Antibody substitutions against a Methylobacterium DUF6894 protein

Target, a DUF6894 domain-containing protein from Methylobacterium (possibly one domain of it): MLRYFFDVHDSGPQFDDTGTELAGPDEAYAKAKSLLPDIASELIPTGGDQRMFMVLVRDENGHAVYSATLAFAGQRLQR

Starting antibody Fv: VH: QVQLVESGAEVKKPGSSVKVSCKASGGTSNLHVDSWVRQAPGRGLEWMGRFAYVLDTANYAQNFPGRVTITADKSTSTVYMELRSLTSDDTAVYYCARLDLVTGRDVWGQGTMVTVSS VL: AIRMTQSPSTLSASVGDRVTITCRASQTVGNKLAWYQQKPGKAPKLLIYDATSLDSGVPSRFSGSGSGTEFTLTISSLQPDDFATYYCQQRYYGSPWTFGQGTRLEIK

The predicted pose of the binder on its target:
């Protein structure tokens, strides 16, 4: 088991100071990908027409090993 | 190992409010989601709402319109549920539960009995 | 809200039996489905998360399957400790996280 840290970037960074024990990097990448829709489903309905969310995965040595980004852009049509 | 400890049992009169607390022993991460779930005697589980720390937002079940507020104090690792305008139908055990968004697993508090009677 | 319907509502079985409990969702919940066991006077205990993943310390006789709208919990060989009420819960994105009505598993 290795410890990975999942930082969330929306309007600014939210650093993960706790970390999570995972079997290895492939599991960490999968968990990062699954976080984005969880975050998006809570924020996009209540926010503005433009949102960008990024999850950055850091290993125990502080090295960034994966990033995943989801972007939303809505546009009001007419008027 | 995370443990959730809820506040003690309460007896309330109709029309009043109750605020139940839930303290986490392992601290609070922005990757946590805390839910409140109640269970009336002999009945099933009823989800009331959640607080998402990464978003600093709460969402509520539709069947408690305007009656429930869920708040959190990250510095004390405590989440609160306030239920207003109590009736006897609100007599139940109130559970808190903490989901870890990374693992997909949760843990539950021991439950708080709230009795609403005249 | 997404309605979760469990069947059967009550199930009588003997030690050693294979039992199956079904949970149906009124719309897709992907794999965002959990199973809980609850004994009288106790908080629910997580058994299965993400439809098929066993929680730590849960015996391997428990298994979950399904995705989308139809899910099953199976106990391959019923033990005395397994007599309890079982709930499914959906945790689909953005939705209120609703429970099934429960299945009471009783000794025959």
């Amino acid at each position: 088991m290795l410890r990975y840290f999942f930082d969330v970037h929306d309007s600014g960074p939210q650093f993960d100071d706790t970390g999570t024990e995972l079997a290895g990097p492939d599991e960490a990448y999968a968990k990062a990908k699954s976080l984005l829709p969880d975050i998006a489903s809570e924020l996009i309905p209540t926010g503005g027409d433009q949102r960008m969310f990024m999850v950055l995965v850091r290993d125990e040595n502080g090295h960034a090993v994966y990033s995943a980004t989801l972007a939303f852009a809505g546009q009001r049509l007419q008027r | 190992q995370v443990q959730l400890v809820e506040s003690g049992a309460e007896v309330k009169k109709p029309g009043s409010s109750v605020k139940v607390s839930c303290k986490a022993s392992g601290g609070t991460s922005n990757l946590h989601v805390d839910s409140w779930v109640r269970q009336a005697p002999g009945r099933g589980l009823e989800w009331m709402g959640r607080f998402a720390y990464v978003l600093d937002t709460a969402n509520y079940a539709q069947n408690f319109p305007g009656r429930v507020t869920i708040t959190a104090d990250k510095s004390t690792s405590t989440v609160y549920m306030e239920l207003r305008s109590l009736t006897s139908d609100d007599t139940a055990v109130y559970y808190c539960a903490r989901l870890d968004l990374v693992t997909g697993r949760d843990v539950w508090g021991q439950g708080t009995m709230v009795t609403v009677s005249s | 809200a997404i309605r979760m319907t469990q069947s059967p509502s009550t199930l009588s079985a003997s030690v050693g039996d294979r039992v199956t409990i079904t949970c149906r969702a009124s719309q897709t919940v992907g794999n965002k489905l959990a199973w809980y066991q609850q004994k009288p006077g106790k908080a629910p205990k997580l058994l299965i998360y993400d439809a098929t993943s066993l929680d730590s310390g849960v015996p391997s006789r428990f298994s979950g399957s399904g995705s989308g709208t139809e899910f099953t919990l199976t106990i391959s060989s019923l033990q005395p400790d397994d007599f309890a009420t079982y709930y499914c819960q959906q945790r689909y994105y953005g939705s209120p996280w609703t429970f099934g009505q429960g299945t009471r598993l009783e000794i025959k």

The target site combines helical residues, including Lys31, Leu35, Asp38, Ser41, Glu42 and Leu43, with strand residues such as Phe6, Val8 and Thr20 and a loop from Gln14 to Asp16. Antibody residues are marked HC (heavy chain) or LC (light chain) and numbered sequentially along each chain. All structures and outcomes here are computed predictions, untested by experiment.

What happens on changing HC asparagine 30 to serine and HC leucine 101 to valine? The pair is expected to reduce affinity sharply. In the starting design, HC Asn30 in CDR-H1 hydrogen bonds to target Gln14, and HC Leu101 in CDR-H3 rests against target Leu35 and Asp38. Shorter side chains may not reach these partners, but the design yields no reliable complex, and neither substitution can be singled out.

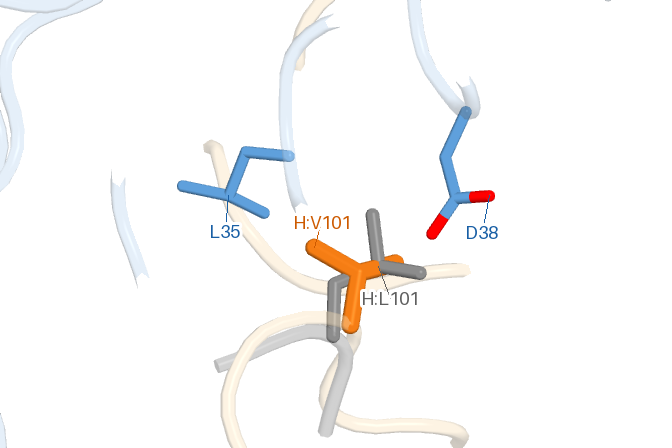
HC leucine 101 to valine beside target Leu35 and Asp38, with the old side chain gray, the new one orange and target residues blue. Only one of the repeated predictions is pictured each time, with dashes for its possible hydrogen bonds; the discussion ignores those that don't recur across predictions.

How does HC valine 102 to glutamine fare? It is expected to reduce affinity greatly. This CDR-H3 valine nestles against target Phe6, Thr20 and Lys31, and its backbone hydrogen bonds to that lysine. With glutamine the antibody cannot be placed with confidence, perhaps because a longer, polar side chain fits this largely nonpolar spot poorly.

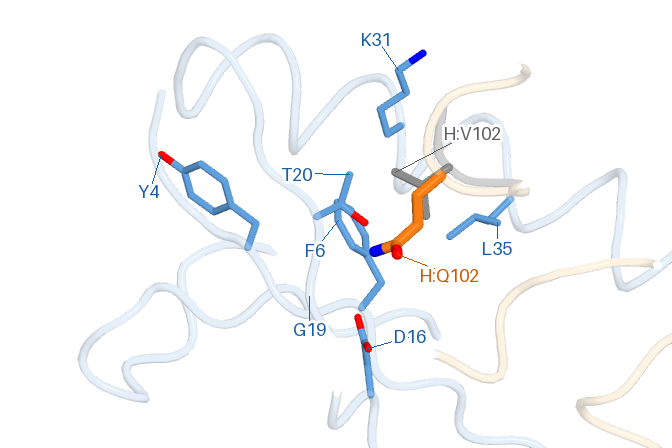
HC valine 102 to glutamine, laid onto the earlier pose, near target Phe6, Thr20, Lys31 and Leu35.

What does HC asparagine 59 to arginine do? This CDR-H2 substitution is expected to enhance affinity, and the design becomes the running best. Asparagine only grazes target Glu42, whereas arginine forms a salt bridge with it and hydrogen bonds to the backbone of target Ser41 and Glu42. Its reach and positive charge probably suit this acidic stretch of helix.

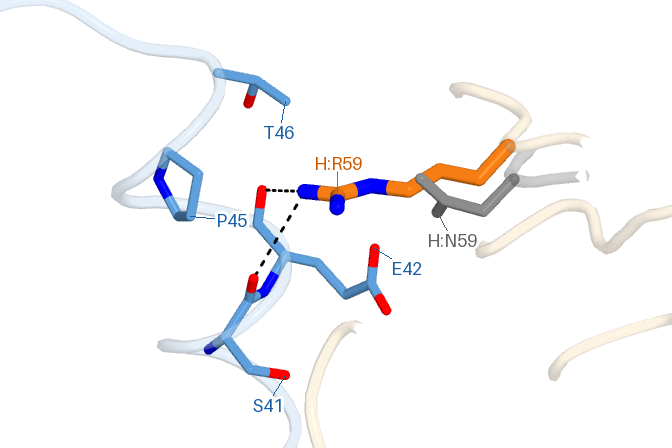
HC asparagine 59 to arginine, with target Ser41, Glu42, Pro45 and Thr46.

With HC Arg59 in place, what follows from HC asparagine 30 to serine plus HC valine 102 to tyrosine? Together they are expected to reduce affinity steeply. The asparagine engages target Gln14, the valine meets target Phe6, Thr20 and Lys31, and no dependable pose emerges for their replacements. Tyrosine may be too bulky, although the two effects cannot be separated.

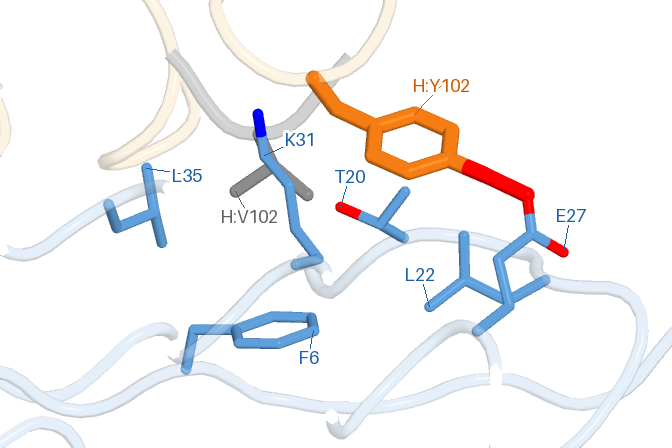
HC valine 102 to tyrosine near target Phe6, Thr20, Lys31 and Leu35.

How does HC leucine 101 to isoleucine compare with the running best? It is expected to reduce affinity. Isoleucine keeps leucine's contact with target Leu35 but loses target Asp38. Nearby, HC Leu31 leaves target Leu35, while LC Tyr93 trades target Pro37 for contact with target Glu42 and a backbone hydrogen bond to target Ser41. Branching closer to the backbone seems to disturb the fit along the helix.

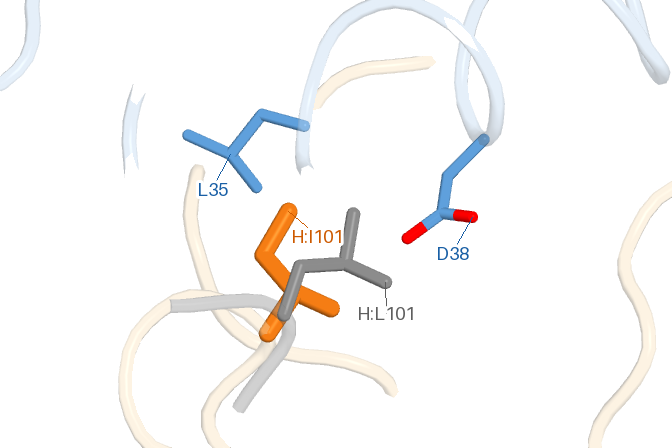
HC leucine 101 to isoleucine beside target Leu35 and Asp38.

What is the effect of HC valine 54 to aspartate? The substitution is expected to reduce affinity substantially. The CDR-H2 valine touches target Val8 and makes a backbone hydrogen bond to target Gln14. In a shifted pose, aspartate meets target Leu43 and forms a salt bridge with target Arg51, but lies near the like-charged target Asp10. CDR-H1 also exchanges several contacts. Repulsion and the displaced fit plausibly outweigh the new salt bridge.

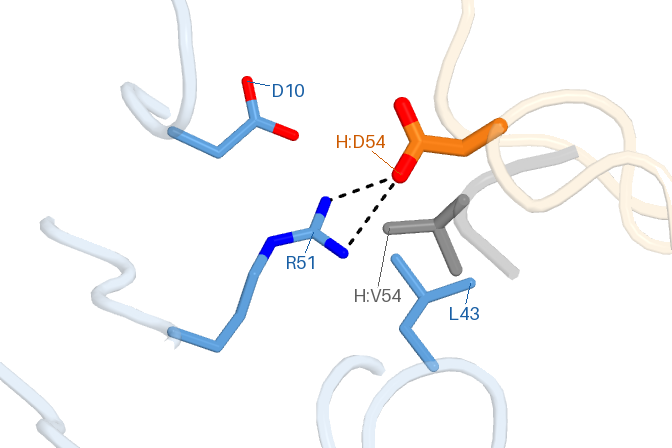
HC valine 54 to aspartate, with the old binder laid onto the new pose, near target Asp10, Leu43 and Arg51.

What about LC tyrosine 93 to isoleucine? Affinity is expected to stay about the same, so the running best keeps tyrosine. The CDR-L3 ring lies against target Pro37, Asp38 and Ser41, while isoleucine touches target Asp38 and Glu42, and HC Leu101 loses target Asp38. An aromatic ring appears dispensable here.

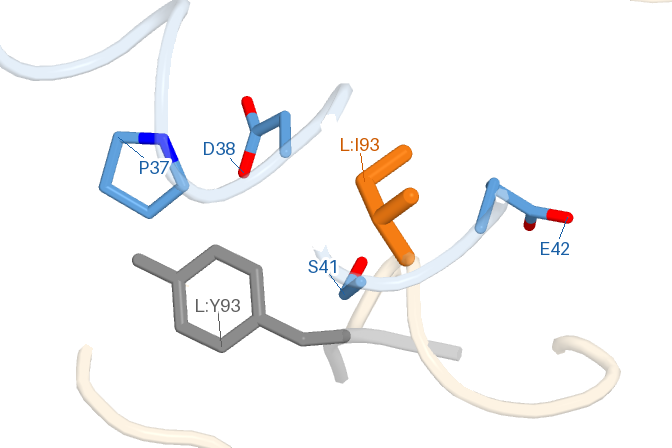
LC tyrosine 93 to isoleucine, with target Pro37, Asp38, Ser41 and Glu42.

What comes of HC valine 102 to alanine? It is expected to reduce affinity by a wide margin. Alanine lacks the two methyl groups that help valine reach target Phe6, Thr20 and Lys31. It probably leaves that space underfilled, though there is no trustworthy pose to confirm this.

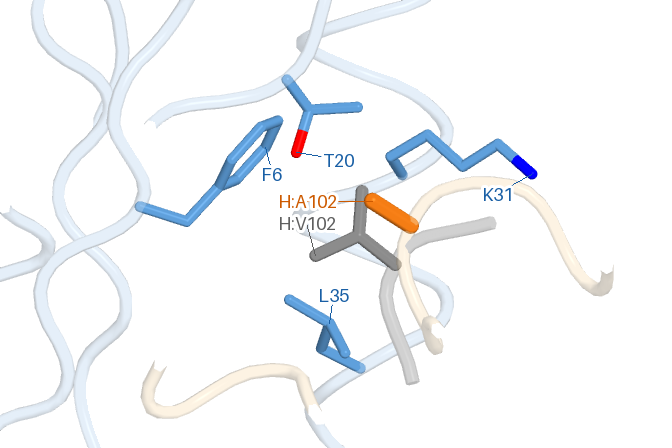
HC valine 102 to alanine among target Phe6, Thr20, Lys31 and Leu35.

How does the design respond to HC valine 54 to glutamine? This is expected to reduce affinity sharply. Valine's contacts with target Val8 and Gln14 give way to an uncertain binding arrangement. Since neutral glutamine and charged aspartate both fare badly, the position likely needs a compact nonpolar side chain.

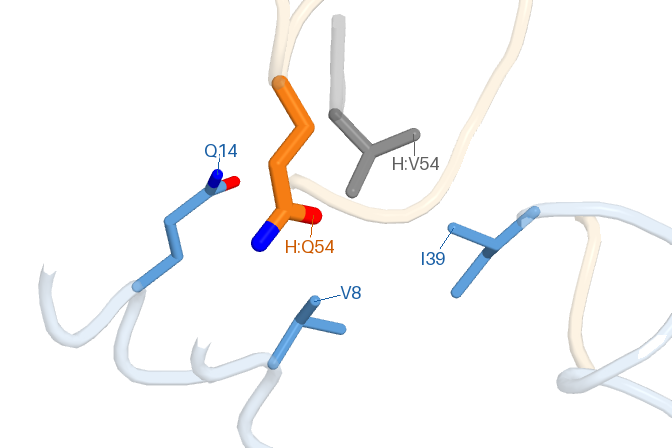
HC valine 54 to glutamine, laid onto the earlier pose, near target Val8, Gln14 and Ile39.

Where does HC valine 102 to phenylalanine lead? The substitution is expected to reduce affinity greatly. No convincing complex shows the ring taking valine's place against target Phe6, Thr20 and Lys31. With smaller, larger and polar replacements all faring poorly, the spot seems to select for shape as well as nonpolar character.

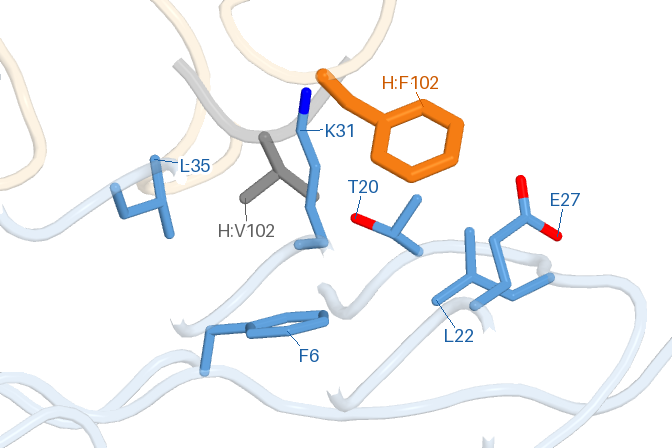
HC valine 102 to phenylalanine near target Phe6, Thr20, Lys31 and Leu35.

What if HC serine 29 to proline accompanies HC arginine 50 to phenylalanine? The combination is expected to reduce affinity severely. The CDR-H1 serine only brushes target Asp16, while the CDR-H2 arginine forms a salt bridge with target Glu42. Phenylalanine cannot pair with a charge and proline may constrain its loop, but with two substitutions and no reliable pose, the cause stays open.

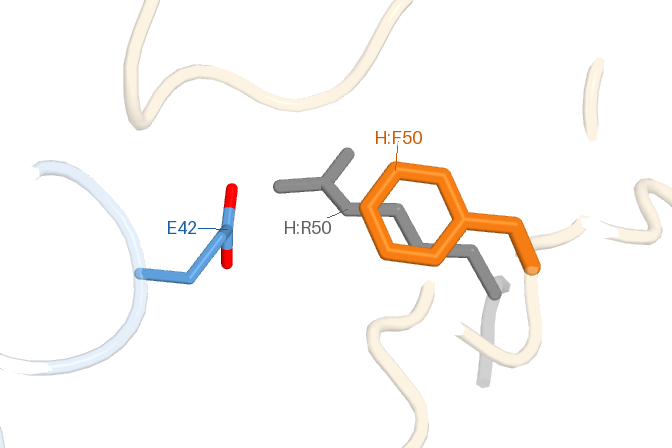
HC arginine 50 to phenylalanine beside target Glu42.

How do HC asparagine 30 to phenylalanine and HC aspartate 56 to glycine fare together? They are expected to enhance affinity, and both enter the running best. Asparagine engages only target Gln14. Phenylalanine gives up that hydrogen bond but spreads across target Val8, Gln14, Phe15 and Asp16. HC position 56, in CDR-H2, has no lasting target contact before or after, and neighboring HC Leu55 loses target Glu42. The ring's broad contact is a plausible cause, but glycine could also help by removing a negative charge or freeing its loop.

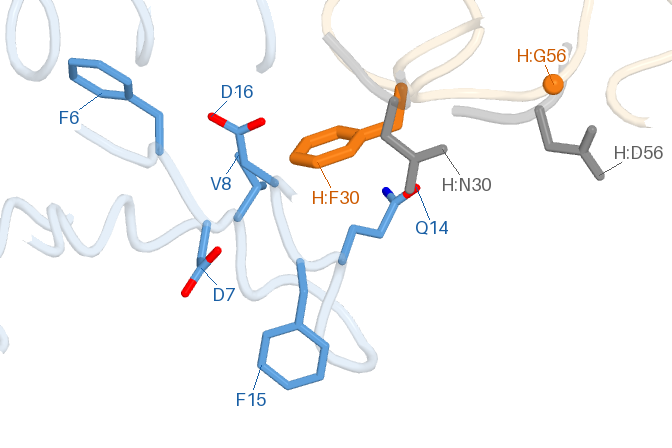
HC asparagine 30 to phenylalanine and HC aspartate 56 to glycine, with target Phe6 to Val8 and Gln14 to Asp16.

What results from HC leucine 101 to aspartate? It is expected to reduce affinity steeply. Aspartate still touches target Leu35 and Asp38, and HC Leu55 regains target Glu42. However, a negative charge now sits beside target Asp38, so repulsion and a poor match to the nonpolar target Leu35 probably explain the loss.

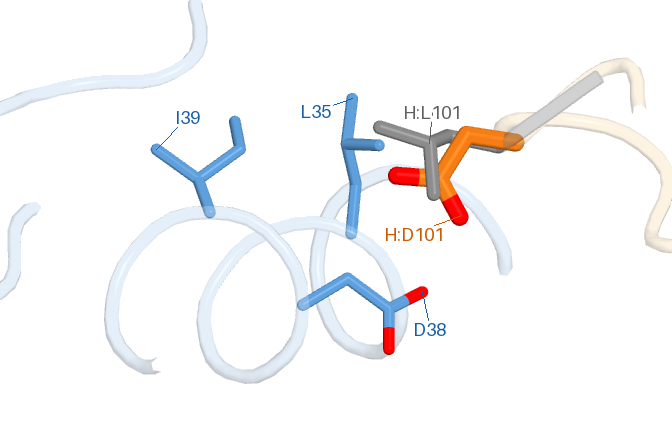
HC leucine 101 to aspartate beside target Leu35 and Asp38.

What does LC lysine 32 to arginine bring? It is expected to leave affinity essentially unchanged and is not carried forward. Either side chain at this CDR-L1 position forms a salt bridge with target Asp38, suggesting that the two positive groups serve equally well.

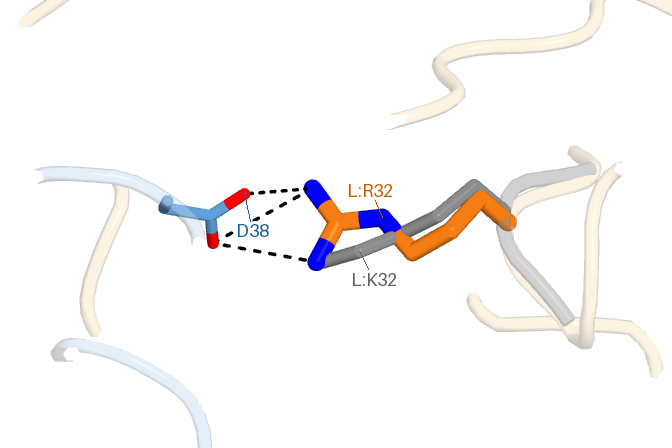
LC lysine 32 to arginine beside target Asp38.

How does HC arginine 59 to glycine turn out? The substitution is expected to reduce affinity, so arginine stays. Glycine makes no steady target contact, giving up the salt bridge to target Glu42 and the hydrogen bonds to the backbone of target Ser41 and Glu42. This supports the idea that those contacts account for the earlier gain.

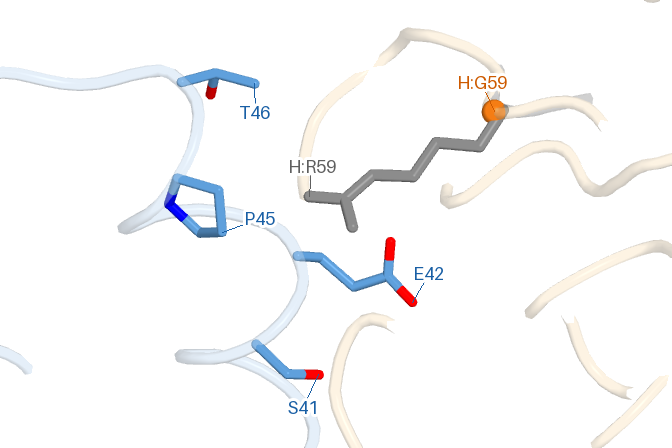
HC arginine 59 to glycine, with target Ser41, Glu42, Pro45 and Thr46.

What happens with HC leucine 55 to valine? It is expected to enhance affinity and joins the running best. In CDR-H2, leucine touches only target Leu43, whereas valine meets both target Glu42 and Leu43. A backbone hydrogen bond to target Lys31 also passes from HC Thr103 to HC Val102. The smaller side chain may let the loop settle more snugly against the helix.

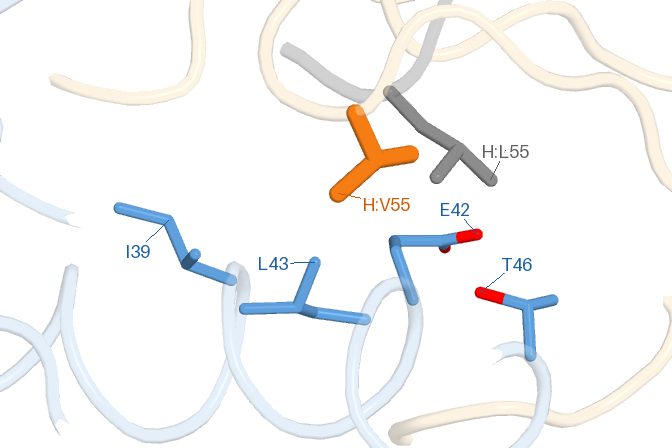
HC leucine 55 to valine, with target Ile39, Glu42, Leu43 and Thr46.

The best design overall carries HC Phe30, HC Val55, HC Gly56 and HC Arg59. Together these are expected to enhance affinity greatly over the start, and the interface is predicted with confidence.

Its sequence: VH: QVQLVESGAEVKKPGSSVKVSCKASGGTSFLHVDSWVRQAPGRGLEWMGRFAYVVGTARYAQNFPGRVTITADKSTSTVYMELRSLTSDDTAVYYCARLDLVTGRDVWGQGTMVTVSS VL: AIRMTQSPSTLSASVGDRVTITCRASQTVGNKLAWYQQKPGKAPKLLIYDATSLDSGVPSRFSGSGSGTEFTLTISSLQPDDFATYYCQQRYYGSPWTFGQGTRLEIK

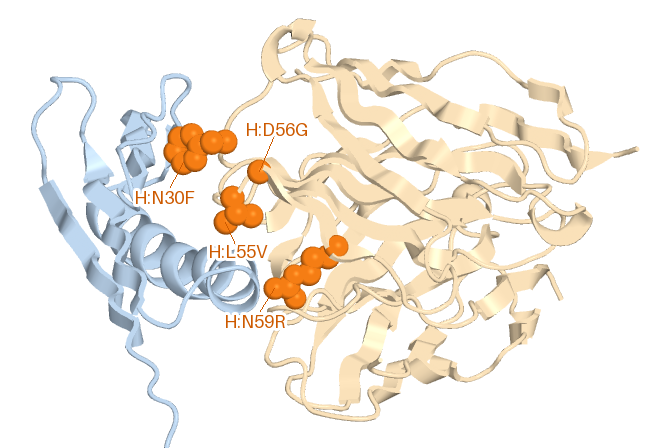
The whole final complex, with the target pale blue, the binder pale orange and side chains that differ from the start as orange spheres.

Against this target, the predictions favor closely fitted nonpolar side chains. Valine suits HC 102, against target Phe6, Thr20 and Lys31, and leucine suits HC 101, against target Leu35 and Asp38. Compact valines are preferred at HC 54 and HC 55, which finish beside target Ile39, Glu42 and Leu43. Phenylalanine at HC 30, tested only together with HC Gly56, covers the target's strand and loop around Val8 and Gln14.

They also favor positive charges along the acidic helix: HC Arg50 at target Glu42, lysine or arginine at LC 32 for target Asp38, and HC Arg59, although in the final model that arginine retains only its hydrogen bond to the backbone of target Ser41. LC 93 accepts tyrosine or isoleucine. The predictions argue against resizing HC Val102, changing the branching of HC Leu101, putting polar side chains at HC 54 or HC 102, and bringing aspartate close to the target's own acidic residues.